A nanobody against a DUF4174 domain protein from Guyparkeria

A tryptophan in a loop of the target offers a binder both a broad aromatic face and a ring NH that can donate a hydrogen bond. The target is a DUF4174 domain-containing protein from Guyparkeria, possibly just one domain of it, and the binder is a nanobody. Every structure here, like every gain, loss or tie, is a computed estimate and not a measurement.

Target sequence: MTRTSRTVPLLAALATALSVVAPSAWAGDYWEELAWQVRPLVLVDGDGSADDWAERLLAARCAMAERRIHWLTIGADGRVWRRFGGTDEAQVERTRLDESAAGDVRDQVGWSAGDKTALVLFGLDGQEKYRGRPDSLETIWSLIDRMPMRRAEMAREPDDCAD

Starting nanobody: QVQLVESGGGLVQPGGSLRLSCAASGFTFSKYAMSWVRQAPGEGFEWVSSINVGGKTYDGDSAKGRFTTSRDDAKNTLYLQMSNLQPEDTGVYYCATDGFSPRVGGPDSWGQGTQVTVSS

Residues are numbered sequentially along each chain, without an antibody numbering scheme. In the starting model, the target's Trp36 is surrounded by the binder's Ala33, Trp47, Ser50, Asn52 and Tyr58, and the target's Glu32 meets CDR2. A helical stretch of the target carrying Pro148, Met149, Ala152 and Ala155 rests largely on the nanobody framework, at Val37, Phe45, Trp47 and Trp110. A script chooses the mutations, and each trial is built on and compared with the best design so far, called the current lead.

Trial 1 makes Y58R in CDR2, and the calculation strongly disfavors it. The binder's Tyr58 hydrogen-bonds to the target's Glu32 and lies against its Ala35 and Trp36. With arginine, the model cannot place the nanobody reliably. Arginine could in principle pair with the glutamate, but a flexible charged chain is probably a poor substitute for a flat ring that covers nonpolar surface while holding a hydroxyl in position.

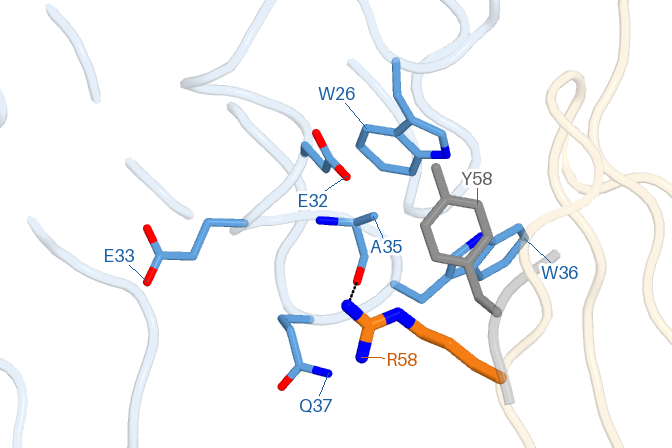
Y58R near the target's Glu32, Ala35 and Trp36, with the old side chain in gray, the new one in orange and target residues in blue. These views use one predicted model apiece and draw its polar contacts as dashes; only those that persist from model to model count as bonds in the text.

Trial 2 combines A33D/K56E/D98L and comes out far behind in the prediction, with no dependable binding arrangement. In the current lead, Ala33 of CDR1 sits against the target's Trp36 and Asp125, Lys56 of CDR2 forms a salt bridge with the target's Glu32, and Asp98 of CDR3 only grazes the target around Lys129 and Met149. A33D and K56E each put a negative charge beside an acidic target residue, and D98L removes a carboxylate. Repulsion is plausible, but the trial cannot assign the loss to any one mutation.

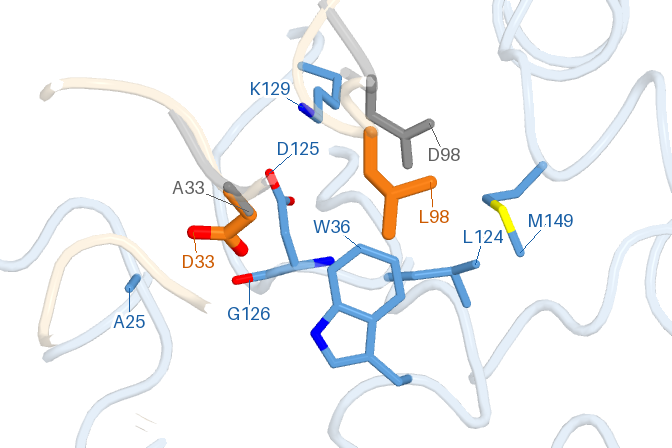
D98L and A33D, with the variant laid onto the earlier design's pose, near the target's Trp36, Asp125, Lys129 and Met149.

Trial 3 is V104I in CDR3, and by the model it is more likely to bind. Isoleucine adds a carbon while keeping valine's branched, nonpolar character. Neither side chain keeps a consistent contact with the target, so the contacts do not explain the gain. V104I is carried forward into the current lead.

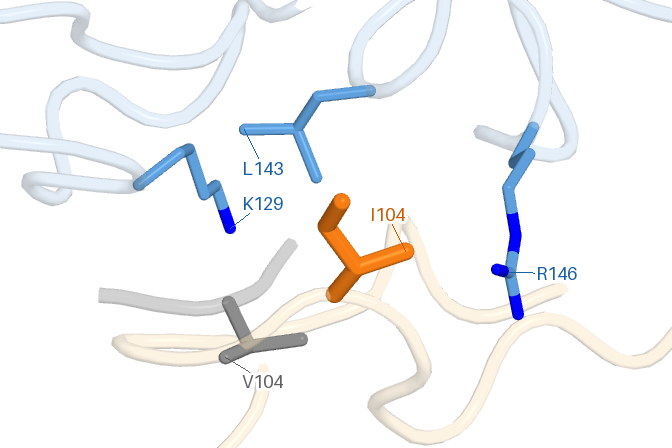
V104I, with the target's Lys129, Leu143 and Arg146.

In trial 4, K56Y is disfavored by the calculation. The binder's Lys56 lies along the target's Glu32 and pairs with its charge, whereas tyrosine finds no lasting partner. The nanobody shifts, and its Tyr58 and Asn52 lose hydrogen bonds to the target's Glu32 and Asp125 backbone, respectively. In the new position the binder's Asp98 meets the target's Leu124 and Asp125, and its Ser101 bonds to the backbone of the target's Glu128, but these evidently do not compensate. The salt bridge seems to help hold CDR2 in register.

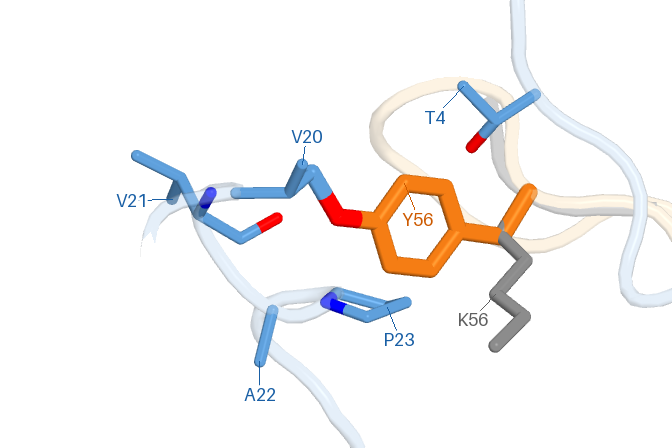
K56Y, with the old binder laid onto the new pose, near the target's Val20, Val21, Ala22 and Pro23.

Trial 5, N52K in CDR2, leaves the nanobody much less likely to bind, by the model. The binder's Asn52 hydrogen-bonds to the target's Trp36 and to the backbone of its Asp125, which it also rests against. The lysine variant has no trustworthy pose. A short amide can both accept and donate hydrogen bonds, while lysine is longer and can only donate, which may be why the nearby acidic residue does not rescue it.

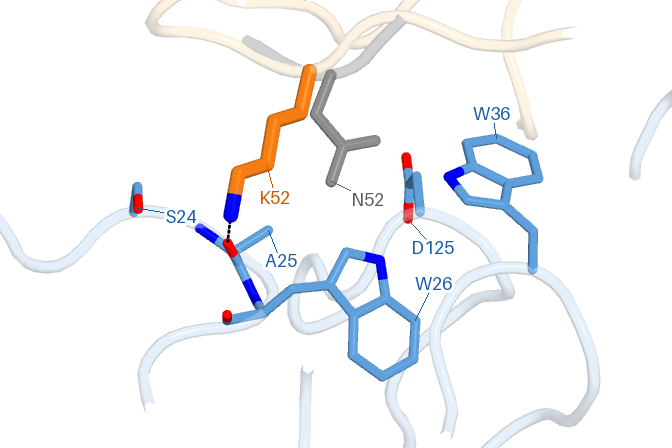
N52K beside the target's Trp26, Trp36 and Asp125.

Trial 6 introduces D108S in CDR3, which comes out behind in the prediction. The binder's Asp108 only brushes the target's Arg151. Serine settles against the target's Pro148 and makes a backbone hydrogen bond to Arg151, so the added contacts do not account for the result. The aspartate may contribute through longer-range attraction to the arginine, or by shaping its own loop.

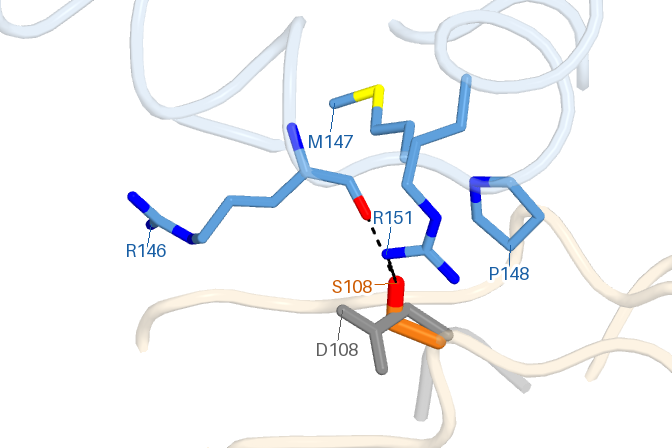
D108S with the target's Arg146, Pro148 and Arg151.

Trial 7 tests G99R in CDR3, and it is disfavored by a wide margin in the calculation. The backbone of the binder's Gly99 hydrogen-bonds to the target's Lys129, while arginine holds no contact. The binder's Ala96 and Phe100 now reach the target's Pro148 and Leu143, respectively, but its Asp98 comes away from the target's Met149. Glycine permits backbone angles that other residues resist, so the loop may need that freedom. A positive charge near the target's lysine could also hurt.

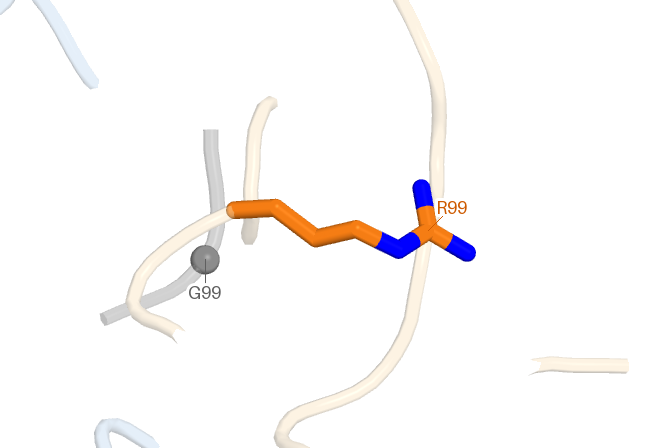
G99R, with the old binder laid onto the new pose and no target residue close enough to be drawn.

Trial 8 makes A96L at the base of CDR3, and the calculation favors it. The binder's Ala96 scarcely reaches the target's Pro148. Leucine packs against both Pro148 and Met149, and the binder's Asp98 gains contact with the target's Met147. The larger nonpolar side chain probably fills space that alanine leaves open beside this hydrophobic patch. The current lead now carries A96L and V104I.

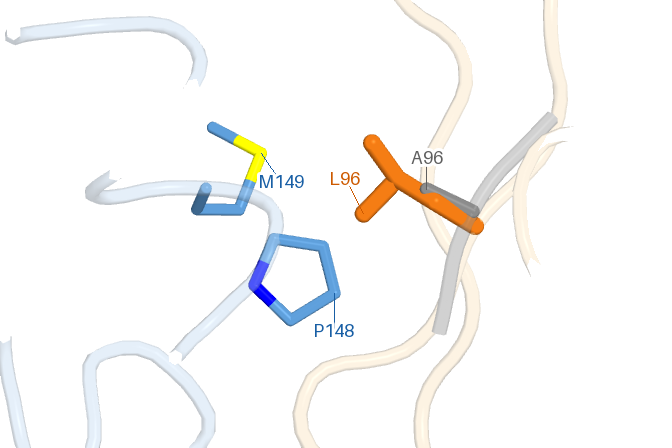
A96L next to the target's Pro148 and Met149.

Trial 9 changes CDR3 by F100P/R103Q/G105Y and comes out ahead in the prediction. Binder positions 100 and 103 have no persistent target contact before or after. Tyr105 lies against the target's Pro148, which the glycine did not engage, and the binder's unchanged Pro102 now meets the target's Leu143. Aromatic rings pack well on proline, and a proline at position 100 could stiffen the loop, but no mutation here is tested alone. All three join the current lead.

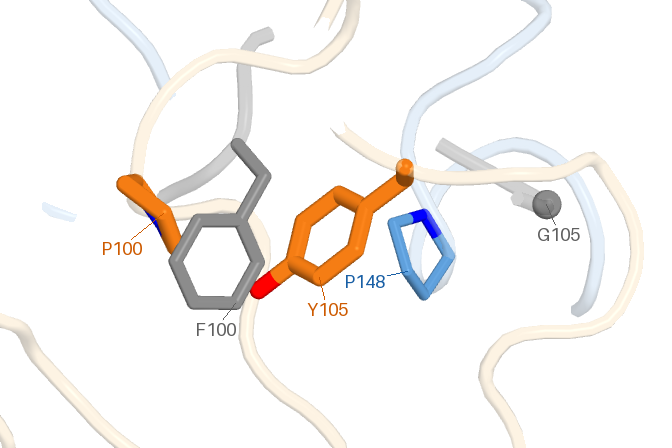
G105Y and F100P, with the old binder laid onto the new pose and the target's Pro148 drawn.

In trial 10, S35I in CDR1 comes out about level in the prediction. The binder's Ser35 is only marginally in contact with the target's Trp36 and Met149, and isoleucine packs against both. The extra nonpolar contact brings no clear benefit, perhaps because neighboring binder residues already cover these side chains. The current lead keeps serine.

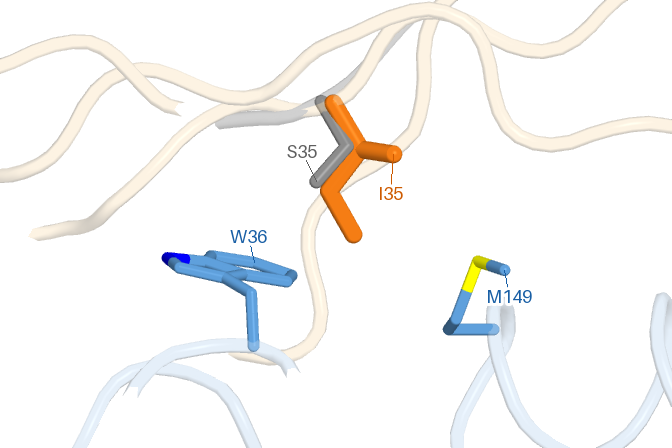
S35I with the target's Trp36 and Met149.

Trial 11 is K31S, also in CDR1, and by the model it is about as likely to bind as the current lead. Lysine and serine both hydrogen-bond to the target's Gln127 through the binder's backbone, which would explain why the side chain matters little. The variant also shows the backbone bond from the binder's Gly99 to the target's Lys129, which comes and goes between models. Lys31 stays.

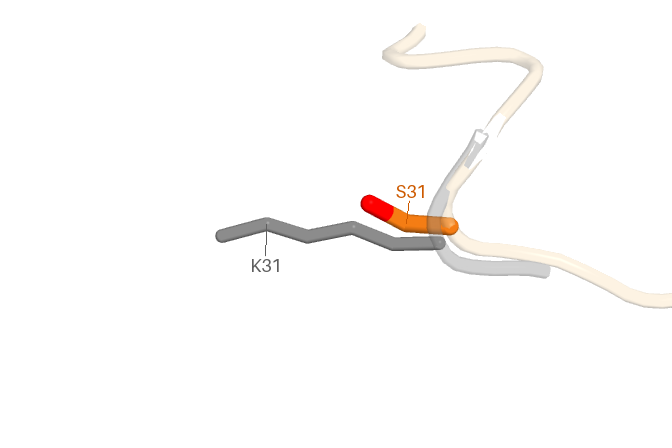
K31S, with no target residue close enough to be drawn.

Trial 12 makes D98A in CDR3, which the calculation heavily disfavors. In the current lead, the binder's Asp98 is closely engaged. Its backbone hydrogen-bonds to the target's Lys129, it packs against the target's Met147 and Met149, and its side chain hydrogen-bonds to the Met149 backbone. With alanine, no reliable complex emerges. Alanine could in principle keep the bond to the lysine, so the missing carboxylate is the likelier cause.

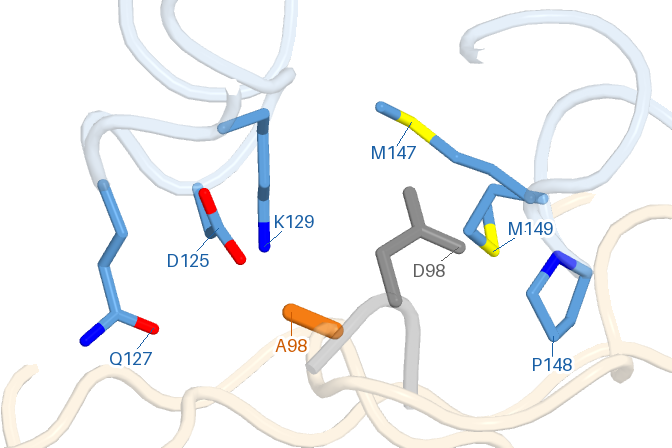
D98A, with the variant laid onto the earlier design's pose, among the target's Asp125, Lys129, Met147 and Met149.

Trial 13 tries D98S at the same position and lands far behind in the prediction. The nanobody moves, serine makes only a glancing contact with the target's Gln127, and the binder's Lys31 loses its backbone bond to that residue. Serine can form hydrogen bonds, but it is shorter than aspartate and uncharged. Polarity alone does not appear sufficient to hold the loop against the target's Met149 backbone.

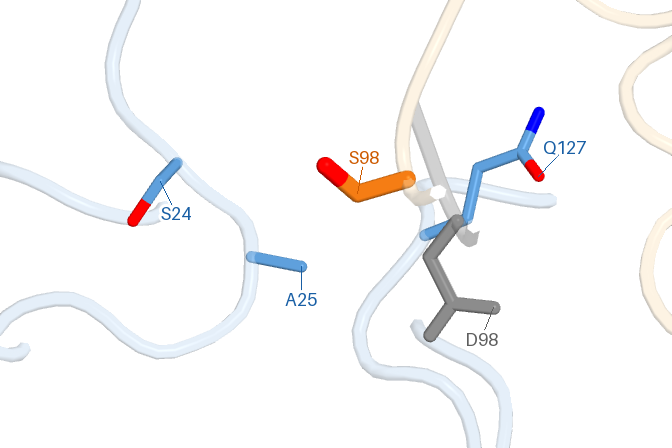
D98S, with the old binder laid onto the new pose, near the target's Ser24, Ala25 and Gln127.

Trial 14 combines Y58R/D98S/P100A, and the model finds it far less likely to bind, giving it no settled position on the target. The variant gives up the binder's Tyr58, which contacts the target's Glu32, Ala35 and Trp36, along with the Asp98 side chain. Y58R and D98S have each caused a large predicted loss alone, so either could suffice. The binder's Pro100 has no regular target contact, and the effect of P100A cannot be separated out.

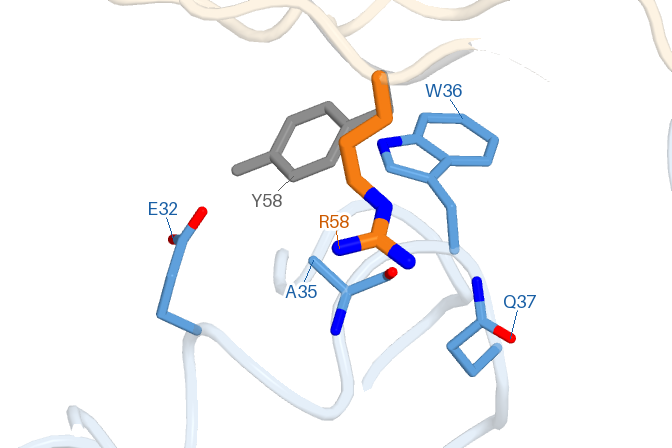
Y58R, with the variant laid onto the earlier design's pose, near the target's Glu32, Ala35 and Trp36.

In trial 15, D98R is strongly disfavored by the calculation, again without a credible pose. Arginine reverses the charge near the target's Lys129, adds bulk beside its Met147 and Met149, and cannot accept a side-chain hydrogen bond from the Met149 backbone. Taken with alanine and serine, this suggests that the binder position needs aspartate's particular combination of short reach and negative charge.

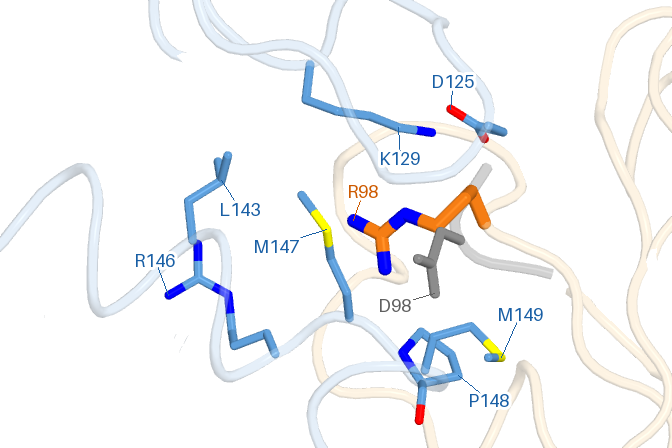
D98R, with the variant laid onto the earlier design's pose, among the target's Lys129, Arg146, Met147 and Met149.

Trial 16 applies L96A/Q103R/P107L to CDR3 and comes out behind in the prediction. The binder's Ala96 retains only a faint contact with the target's Pro148, Leu107 lacks the backbone bond that Pro107 makes to the target's Arg151, and position 103 stays unengaged. Elsewhere in the binder, Ser35 gains contact with the target's Met149, Ala33 leaves the target's Trp36, and the backbone bond to the target's Lys129 passes from Asp98 to Gly99. The loss agrees with the earlier gain from A96L, though the other mutations may share in it.

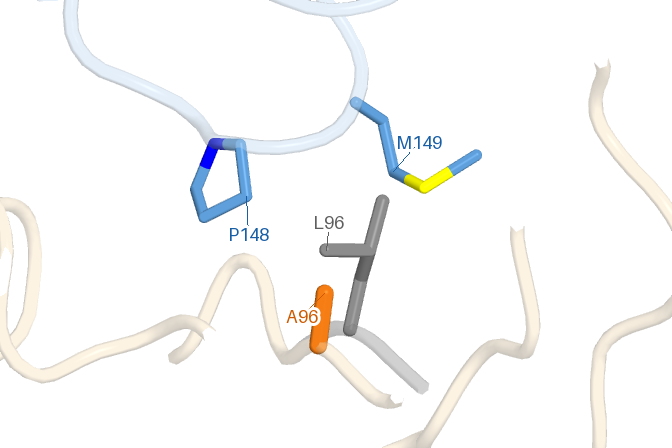
L96A beside the target's Pro148 and Met149.

The best design overall is the one from trial 9, carrying A96L/F100P/R103Q/V104I/G105Y, all in CDR3. It comes out far ahead of the starting nanobody in the prediction, and its interface is modelled with confidence.

Final nanobody: QVQLVESGGGLVQPGGSLRLSCAASGFTFSKYAMSWVRQAPGEGFEWVSSINVGGKTYDGDSAKGRFTTSRDDAKNTLYLQMSNLQPEDTGVYYCLTDGPSPQIYGPDSWGQGTQVTVSS

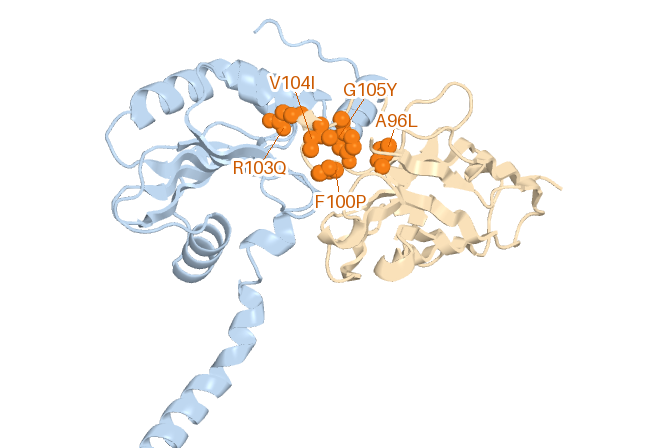
The whole final complex, with the target in pale blue, the binder in pale orange and the side chains that differ from the start as orange spheres.

Around the target's Trp36 and Glu32, the predictions favor keeping CDR2 as it starts: a small amide at binder position 52, a positive side chain at 56 and a hydrogen-bonding aromatic ring at 58. At the target's Met147, Pro148 and Met149, they favor aspartate at binder position 98 to meet the backbone, leucine at 96 for nonpolar packing, and glycine at 99. The binder's Tyr105 adds cover on the target's Pro148, though it is supported only as part of a group, and Ile104 is favored for reasons the contacts do not show. The framework's Val37, Phe45, Trp47 and Trp110 supply nonpolar surface along the target's helix but are untested. Binder positions 31 and 35 tolerate the substitutions tried.

The predictions argue against long positive side chains at binder positions 52, 58, 98 and 99, against shrinking Asp98, and against giving up the charge of Lys56 or Asp108. Placing acidic residues opposite the target's Glu32 and Asp125 also looks unpromising, although that evidence comes from a combined trial.